# Shaping an antibody against a cyanobacterial DUF4365 protein

The starting design is an antibody Fv set against the strands and loops of a DUF4365 domain-containing protein from Cyanophyceae. The structures and binding effects described here are model predictions, so experiments could tell a different story.

Target: MDSNIQKEEFSYAYIYAIAATTGCAVQRTTTPLDRLGVDLIITGINNQDIIDFPLLYVQVKCTSRQVLTANSLRYPLSVKNYEELRIRDRYPPLILIVVIVPDQVNDWLNQSEAELCLKRCAYWISLAGKAPTQNQETIIVYIPRENIFTANVLKTMMQRITAGERL

Starting design: VH: EVQLVESGGGLVKPGGSLRLSCAASGYTLGVAEIHWVRQAPGKGLEWIGYINADEDLTHYNEKFKTRFTISVDKAKNSAYLQMNSLRAEDTAVYYCTREEYQNPKFDYWGQGTLVTVSS VL: DIQMTQSPSSLSASVGDRVTITCRASEDVLNFLAWYQQKPGKVPKLLIYDAKKLQTGVPSRFSGTGSGTDYTLTISSLQPEDVATYFCQQGLLFPETFGQGTKLEIK

Computed backbone of the complex, before any changes:
């Protein structure tokens, strides 16, 4: 299996694990949505609203690069993906999640009978409404380190989407 | 029209401290990033760290992190490099330089200020 | 840290010559690669950014090529005022790092 594909598959498993604890369904997109920068669709099905299940679109990146700084992830994103993510009034909203993994595949999981640890951490950002760029191919995006993608964060996102609020 | 002017260099004894200033004009400091870079006599360029106050971004080369601090005074449109516990190997010309936000390149450089650490 | 290795360390060439300087990064820098000129006793000046884009005010005899880990600065017709040390720099990962420099002289 190609190492980039392996990172991709692991990053989806990471997000599935978090979403499963929140009563959300997760599905991978097919080619038309994938071309528009949407890798996953997360649907809030634990909500009592029978018609208006909240939807969240996710663009997923996985890296073993040393992108962490003191305050943020300094992540190189293609201009194509930046333009997809910065659209202000998109519904469902589209966020970026960057999953950081160790360099060696053997370090991605640590397992015992007590626990399964998926290494290392996922960070999220909404770029909705951000300014256009003059960059030709790639733009550096700064993702706050406090923006850890957790089950509680996902629950809050789904509540905001249901309420018609921005993320 | 963008200009950066360093000041505050001079002779200091080992173990001493010095604060360098970088006065910016022709743009507002928060729009772009201010970096500090040094060049020892006859040597290459070494990156120290940066600050972007509007985006609350900062980072230091691990080599300097415990001894050097970068700060900004937006009212004076100025950046500072506080250097503590100076050593002889810190003798260099210190530059402040501007880097475009989200597209790294050092497009404007100050004239540099010489710091000499000697007994 | 991303290590930047320049070649050659120094060279001499005649006015009108085509000059090439190479820069190798220890890992892919995604075209966040810049070239600087430092004339004797002067401060560095940006020549090329994004691997190939010419900075405003820089003569068109300067050009940049490359991708991934291997990058090249070319001076198509060397001029007397091009006597300088040239540095490459990567801006992808912190710490940002520079090549050791290439000293260019005229015969």
């Amino acid at each position: 299996m190609d190492s980039n594909i392996q990172k991709e598959e692991f990053s989806y498993a990471y997000i599935y694990a978090i979403a499963a604890t929140t009563g959300c369904a997760v599905q991978r997109t097919t080619t038309p949505l994938d071309r528009l920068g949407v890798d996953l669709i997360i649907t809030g099905i634990n909500n009592q609203d029978i018609i208006d299940f909240p939807l969240l679109y996710v663009q997923v990146k996985c890296t073993s690069r040393q992108v962490l700084t003191a305050n943020s992830l300094r992540y190189p994103l293609s201009v194509k993906n930046y333009e997809e993510l910065r659209i202000r009034d998109r519904y469902p909203p589209l966020i970026l999640i960057v999953v950081i993994v160790p360099d060696q595949v053997n370090d991605w999981l640590n397992q015992s009978e007590a626990e399964l640890c998926l290494k290392r951490c996922a960070y999220w950002i909404s770029l909705a409404g951000k300014a256009p760029t003059q960059n030709q191919e790639t733009i550096i995006v700064y993702i706050p380190r406090e923006n850890i993608f957790t089950a509680n964060v996902l629950k809050t996102m789904m509540q905001r989407i249901t309420a018609g609020e921005r993320l | 029209e963008v200009q950066l002017v360093e000041s505050g260099g001079g002779l200091v004894k080992p173990g001493g401290s010095l604060r360098l200033s970088c006065a910016a004009s022709g743009y507002t400091l928060g729009v772009a990033e201010i970096h500090w870079v040094r060049q020892a006599p006859g040597k290459g360029l070494e990156w120290i760290g940066y600050i972007n106050a509007d985006e609350d971004l900062t980072h230091y080369n691990e080599k300097f992190k415990t001894r050097f601090t970068i700060s900004v005074d937006k009212a004076k449109n100025s950046a500072y490099l506080q250097m503590n516990s100076l050593r002889a190997e810190d003798t260099a010309v210190y530059y402040c330089t501007r880097e475009e936000y989200q597209n790294p390149k050092f497009d404007y450089w100050g004239q540099g200020t010489l710091v000499t650490v000697s007994s | 840290d991303i290590q930047m290795t320049q070649s050659p360390s120094s060279l001499s060439a005649s006015v009108g010559d085509r000059v090439t300087i190479t820069c190798r990064a220890s890992e892919d820098v995604l075209n966040f690669l810049a070239w600087y000129q430092q004339k004797p006793g002067k401060v560095p000046k940006l020549l090329i950014y994004d691997a190939k884009k010419l900075q405003t005010g820089v003569p068109s005899r300067f050009s940049g090529t490359g991708s991934g880990t291997d990058y090249t600065l070319t001076i198509s017709s060397l001029q007397p005022e091009d006597v300088a040390t040239y540095f490459c720099q990567q801006g992808l990962l912190f710490p940002e790092t520079f090549g050791q420099g290439t000293k260019l002289e005229i015969k």

Heavy-chain residues carry H:, light-chain residues carry L:, and target residues have no prefix. Numbering runs sequentially along each chain.

The Fv spans two stretches of the target. On R65–P76, CDR-H2 meets T69, A70 and N71, while CDR-L3 hydrogen-bonds to R74 and CDR-L1 leans on R65 and P76. On N135–Y142, CDR-H3 runs along I139 and I140, with H:E33, H:L57 and H:Y101 gathered around Y142. Each round mutates the incumbent, the best design so far, and is compared with it.

## Round 1

H:T58P, L:N31D, L:K53Y and L:L92P are together predicted to be strongly deleterious. The variant has no reliable pose, so only the old contacts offer clues. H:T58 and L:L92 make backbone hydrogen bonds to N71 and R74, and proline's rigid ring may distort those loops. L:K53 lies against Q136, while L:N31D puts an acid near E137.

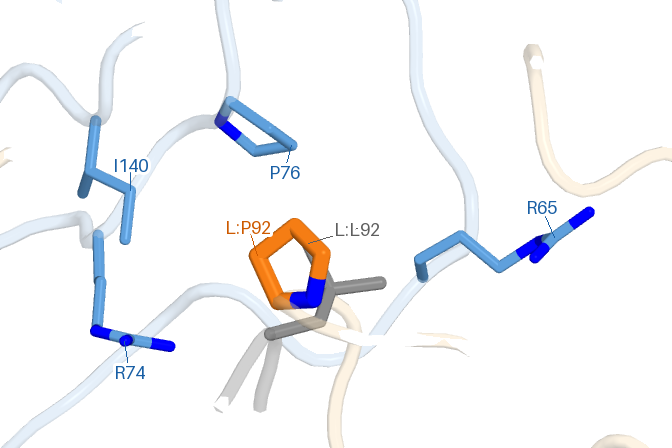
L:L92P near R65, R74 and P76, with the old side chain in gray, the new one in orange and target residues in blue. Here and below, any dashes link polar atoms that lie close in one sampled model; a bond that most other predictions lack is treated as absent in the text.

## Round 2

With H:T58H, H:Q102L, L:D28Y and L:K53N, the modelled interface deteriorates sharply, and the placement becomes uncertain. H:Q102 in CDR-H3 packs against I139 and I140 and hydrogen-bonds to N135 and the I140 backbone. Leucine lacks its side-chain amide, a plausible cost, although the other mutations alter residues touching N71, R65 and Q136.

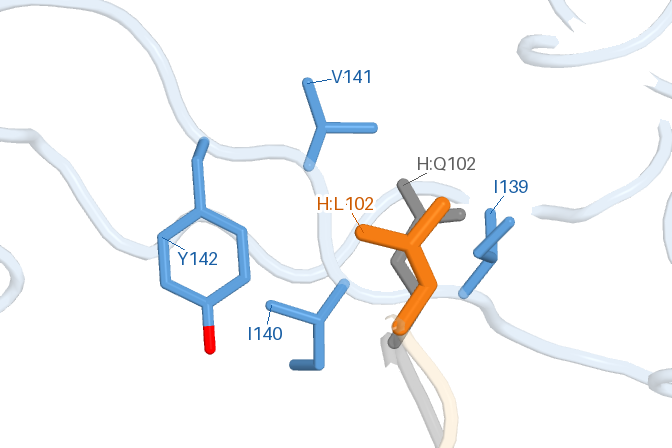
H:Q102L beside I139, I140 and Y142.

## Round 3

H:D56P, L:L30S, L:L92D and L:L93V are predicted to diminish binding greatly. No convincing complex emerges. The original light-chain leucines cover R65, V67 and P76, and smaller or more polar replacements may strip away that nonpolar cover. H:D56 only grazes N71, but proline could reshape CDR-H2.

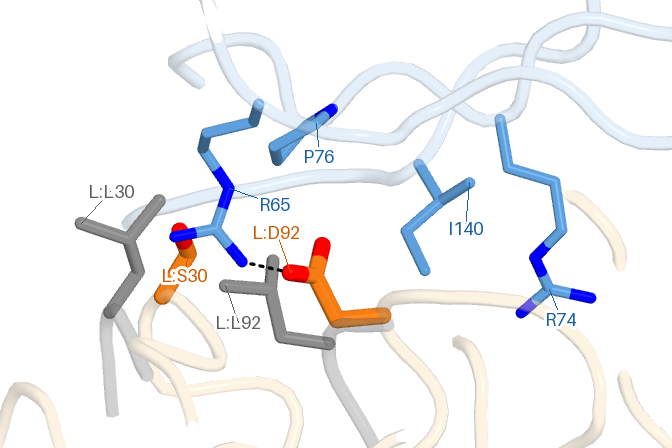
L:L92D and L:L30S near R65, R74 and P76.

## Round 4

For H:T58Q with H:P104E, the predicted effect is strongly negative, and the pose is unresolved. H:P104 rests on I140 and restrains CDR-H3. Glutamate would loosen the loop and set a charge against a hydrophobic side chain. The change at H:58, whose backbone bonds to N71, may also contribute.

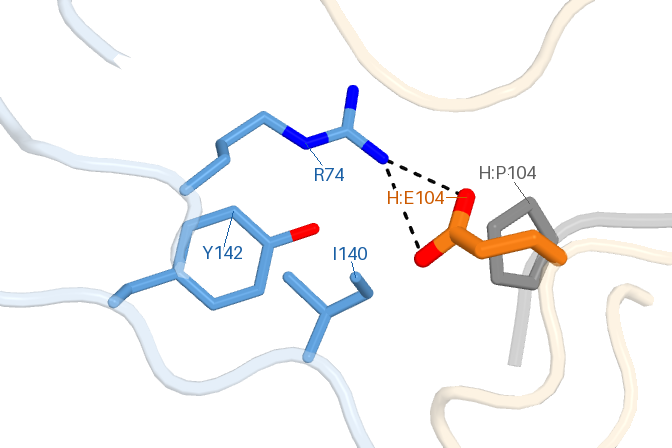
H:P104E with R74, I140 and Y142.

## Round 5

H:N103I, L:K52Q, L:L92S and L:E96Y are predicted to destabilize the complex severely. The model cannot place this variant with confidence. Serine offers little to replace L:L92's packing against P76, and isoleucine removes a polar group beside N135. L:K52 and L:E96 only brush E137 and R74, though both lose charges that complement those neighbors.

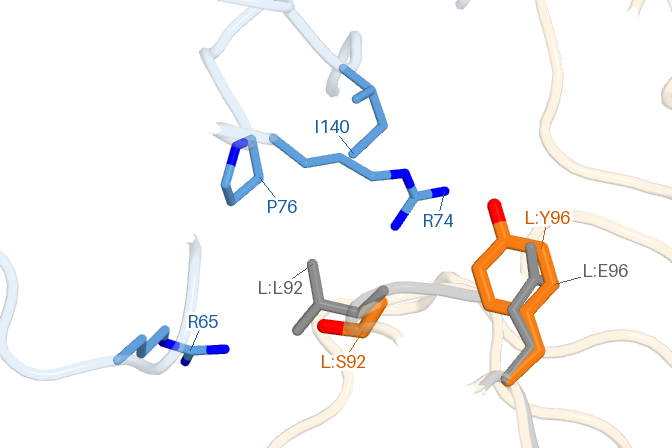
L:L92S and L:E96Y, overlaid on the earlier design's pose, near R65, R74 and P76.

## Round 6

The pair H:D56G and L:L93F is predicted to be highly deleterious, leaving no dependable pose. Glycine could make CDR-H2 floppier near N71, and phenylalanine may fit poorly where leucine meets V67. These modest contacts do not readily explain so large a drop.

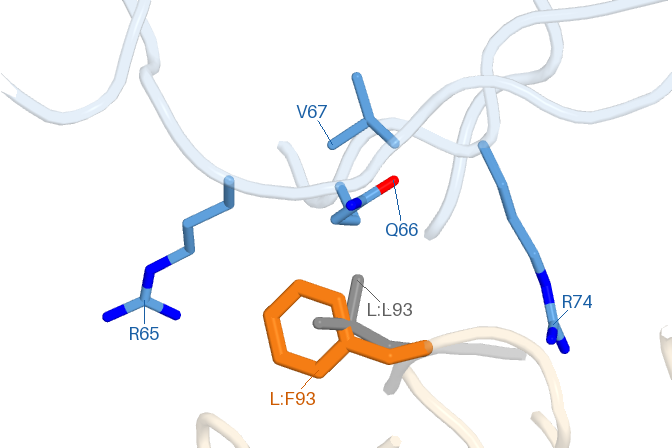
L:L93F beside R65, Q66 and V67.

## Round 7

After H:H59T, H:N103H, L:G91D and L:L92K, the modelled interface deteriorates badly. No binding geometry is well supported. L:G91 and L:L92 hold R74 through their backbone, and lysine would bring a positive charge close to both R74 and R65. Threonine may also fall short of H:H59's contacts with T69 and A70, while H:N103H changes the partner of N135.

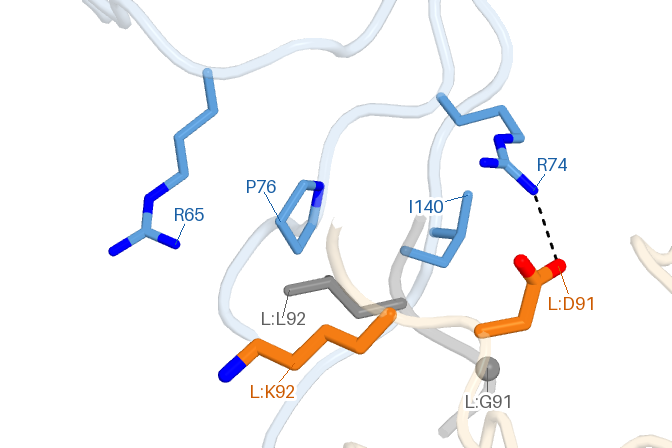
L:L92K and L:G91D among R65, R74 and P76.

## Round 8

H:E100F and H:Y101H have a large negative predicted effect, with the Fv's position left in doubt. H:Y101 packs against Y142, and a smaller, more polar ring may do that less well. H:E100 has no lasting target contact, so phenylalanine there might act through the shape of CDR-H3.

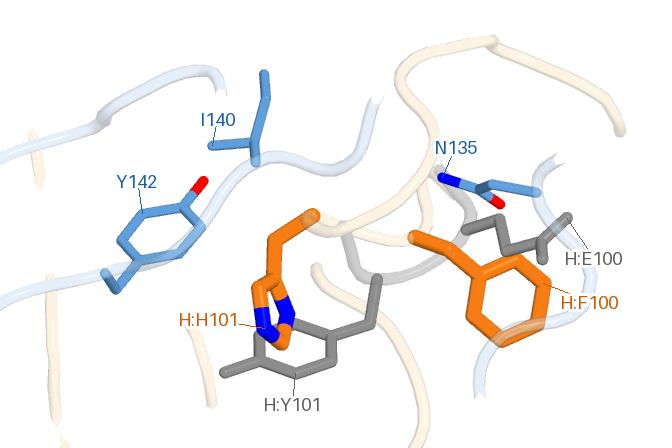
H:Y101H and H:E100F with N135, I140 and Y142.

## Round 9

H:E33N and L:F32L are predicted to boost binding substantially, and both pass into the new incumbent. In CDR-H1, asparagine keeps the hydrogen bond to Y142 without glutamate's charge. In CDR-L1, leucine retains T138 but gives up I140.

Elsewhere, the H:Y101 backbone gains a hydrogen bond to Y142, L:L92 and L:L93 settle against R65, and H:H59 loses its bond to A70. The smaller side chains may let the Fv seat more comfortably, though their separate contributions are unknown.

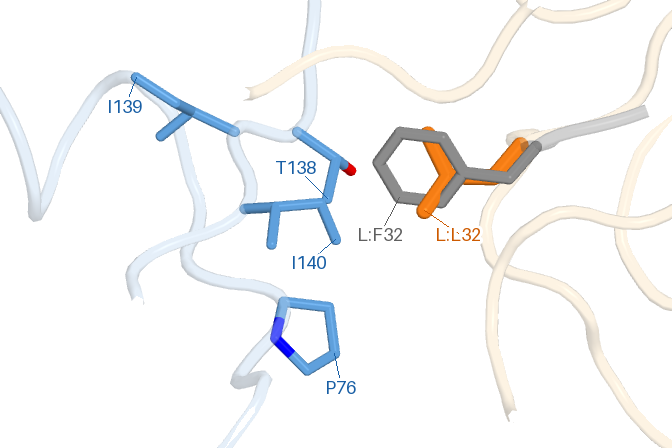
L:F32L beside P76, T138 and I140.

## Round 10

Combining H:L57M, H:Y101L, L:D28Y and L:L93F is predicted to destabilize the complex markedly. Methionine still packs against Y142, but H:L101 keeps only the backbone bond to it. L:Y28 loses aspartate's faint contact with R65.

L:F93 reaches V67 and P76 as well as R65, yet L:L30 leaves P76 and L:L92 leaves R65. The larger ring may be displacing its neighbors, so its broader contact need not mean a better fit.

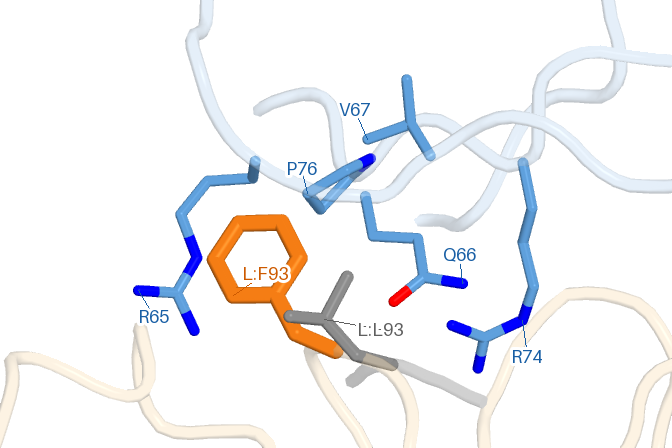
L:L93F among R65, V67 and P76.

## Round 11

The predicted effect of H:N103V, L:N31E, L:L92T and L:L93V is heavily negative, and no trustworthy pose remains. In the incumbent, L:N31 hydrogen-bonds to E137, which glutamate would probably repel. Threonine and valine shorten the leucines lying against R65, and H:V103 offers N135 no polar side chain.

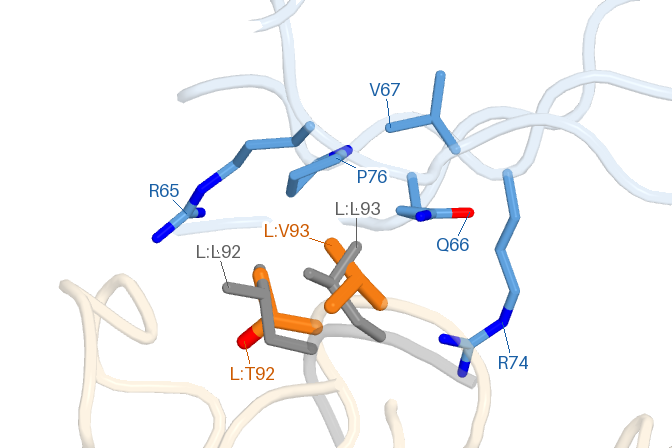
L:L92T and L:L93V near R65, R74 and P76.

## Round 12

H:Y101P with L:L93F is predicted to diminish binding. Both new residues preserve their predecessors' contacts, with Y142 and R65 respectively, so the cost seems to lie around them. H:N33 loses its bond to Y142, H:L57 shifts from Y142 to N71, and L:L92 lets go of R65. L:L32 picks up I140, apparently too little to compensate.

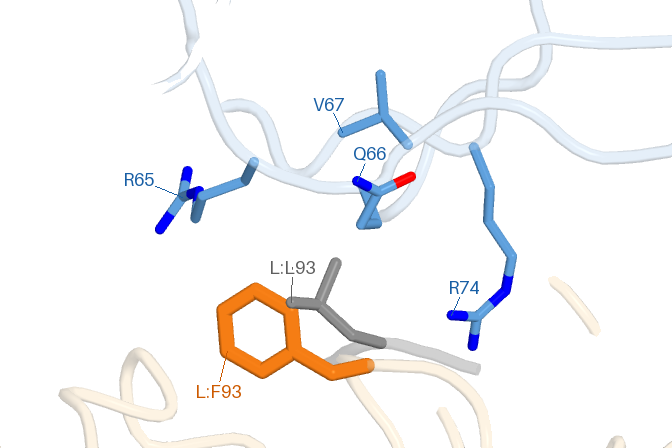
L:L93F with R65, V67 and R74.

## Round 13

With H:D56N, H:N103R, L:K53Y and L:G91V, the modelled interface improves, and this set becomes the incumbent. H:N56 turns a glancing contact with N71 into a backbone hydrogen bond. H:R103 still packs against N135 and now hydrogen-bonds to it and Q136. L:Y53 extends from Q136 onto E137, bonding to the latter, while L:V91 keeps the backbone bond to R74.

Framework residue L:Y49 also engages Q136, and H:Q102 reaches Y142. Against that, the H:Y101–Y142 and L:N31–E137 hydrogen bonds disappear, as does L:L30's packing on P76. Fuller engagement of the N135–E137 loop plausibly outweighs these losses. L:K53Y also appeared in round 1, a reminder that a group's result is no verdict on each member.

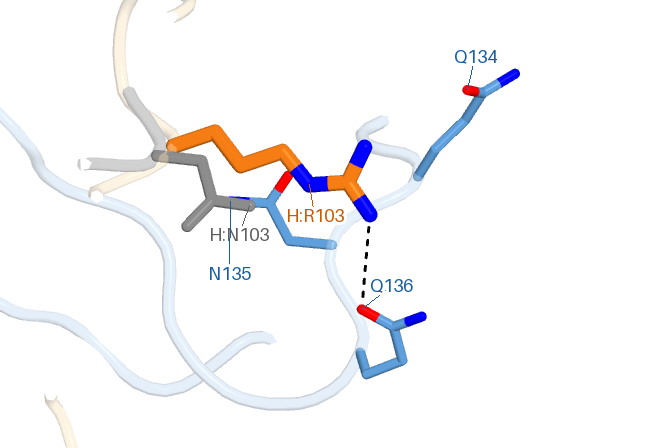
H:N103R beside Q134, N135 and Q136.

## Round 14

H:Q102M plus L:F94D is predicted to be very deleterious. The model finds no pose it can support. Methionine, like leucine earlier, lacks the amide that H:Q102 presents to the I140 backbone. Aspartate might complement R74 in charge, but it removes the ring that packs against R74 and T69. Either loss could matter.

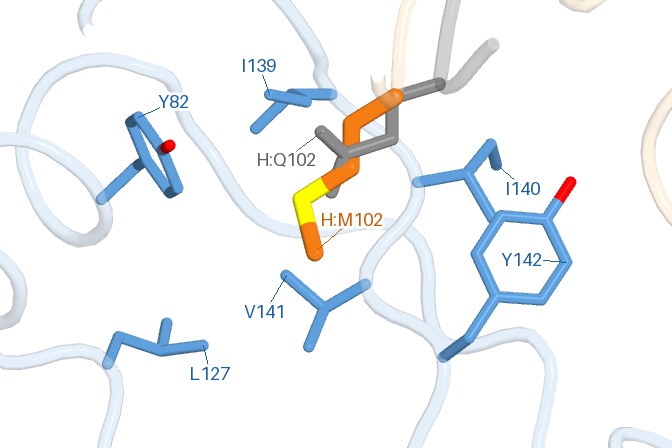
H:Q102M near I139, I140, V141 and Y142.

## Round 15

H:R103Y, L:K52N, L:Y53H and L:F94Q are predicted to destabilize the complex considerably, leaving its arrangement unclear. The first three mutations disturb the grip on one loop: H:R103 bonds to N135 and Q136, L:K52 forms a salt bridge with E137, and L:Y53 touches Q136 and E137. The replacements may lack the necessary charge or reach. Glutamine also removes the aromatic surface facing T69 and R74.

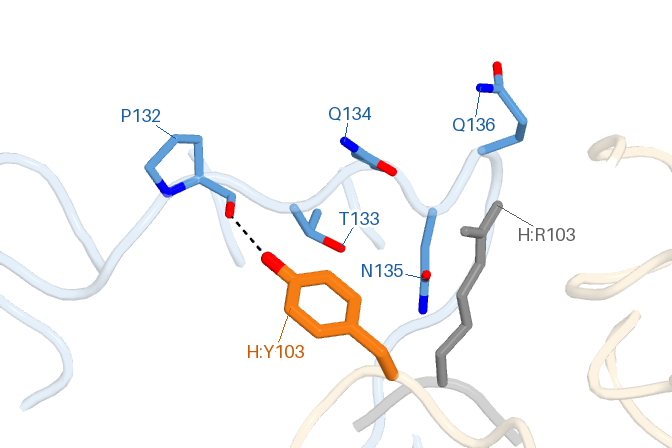
H:R103Y alongside Q134, N135 and Q136.

## Round 16

H:F106L and L:E96F are predicted to be beneficial, and both are kept. In CDR-L3, L:E96 trades its salt bridge with R74 for phenylalanine packing. An aromatic face can suit arginine's flat, charged tip, although the similar L:E96Y was part of round 5's losing set.

H:106 makes no sustained target contact with either side chain. Leucine might make room between the variable domains for the new ring, but the contacts cannot establish which mutation helps.

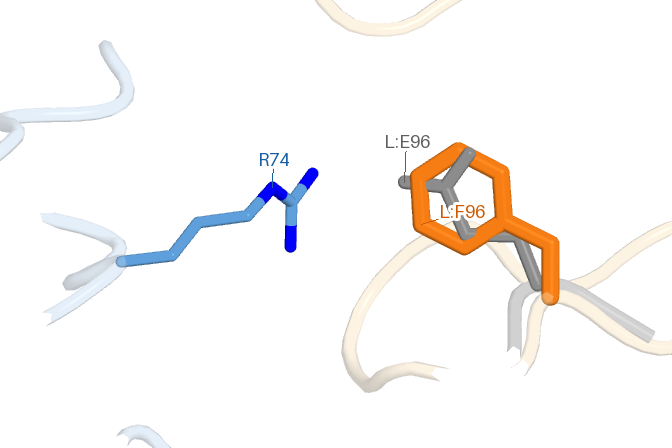
L:E96F beside R74.

## What this target wants

The best design overall comes from round 16. It has a confidently modelled interface and is predicted to bind far better than the start. It carries H:E33N, H:D56N, H:N103R, H:F106L, L:F32L, L:K53Y, L:G91V and L:E96F.

Final design: VH: EVQLVESGGGLVKPGGSLRLSCAASGYTLGVANIHWVRQAPGKGLEWIGYINADENLTHYNEKFKTRFTISVDKAKNSAYLQMNSLRAEDTAVYYCTREEYQRPKLDYWGQGTLVTVSS VL: DIQMTQSPSSLSASVGDRVTITCRASEDVLNLLAWYQQKPGKVPKLLIYDAKYLQTGVPSRFSGTGSGTDYTLTISSLQPEDVATYFCQQVLLFPFTFGQGTKLEIK

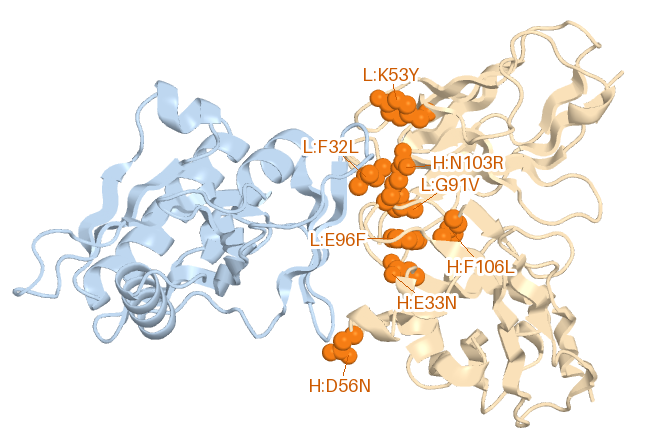
The whole final complex, with the target in pale blue, the binder in pale orange and side chains that differ from the start as orange spheres.

Since every round changes several residues, preferences at single positions remain inferences. Along I139–Y142, the predictions favor glutamine at H:102 to hydrogen-bond to the target backbone, with H:P104 against I140. Around Y142, they favor a neutral hydrogen-bonding residue, H:N33, alongside packing from H:L57 and H:Y101.

At the N135–E137 loop, they favor long side chains that can donate hydrogen bonds: H:R103, L:Y49, L:K52 and L:Y53. The compact L:L32 covers neighboring T138.

On the other stretch, the predictions favor leucines at L:30, L:92 and L:93 against R65, with L:L92 also covering P76. R74 takes backbone hydrogen bonds from L:V91 and L:L92 and aromatic packing from L:F94 and L:F96. H:N56 and H:H59 meet N71 and T69.

The changes to avoid are those that recur only in designs predicted to bind worse: replacing L:L92, L:L93, H:T58 or H:Y101, removing the amide of H:Q102, making L:F94 polar, and placing an acid at L:31 beside E137.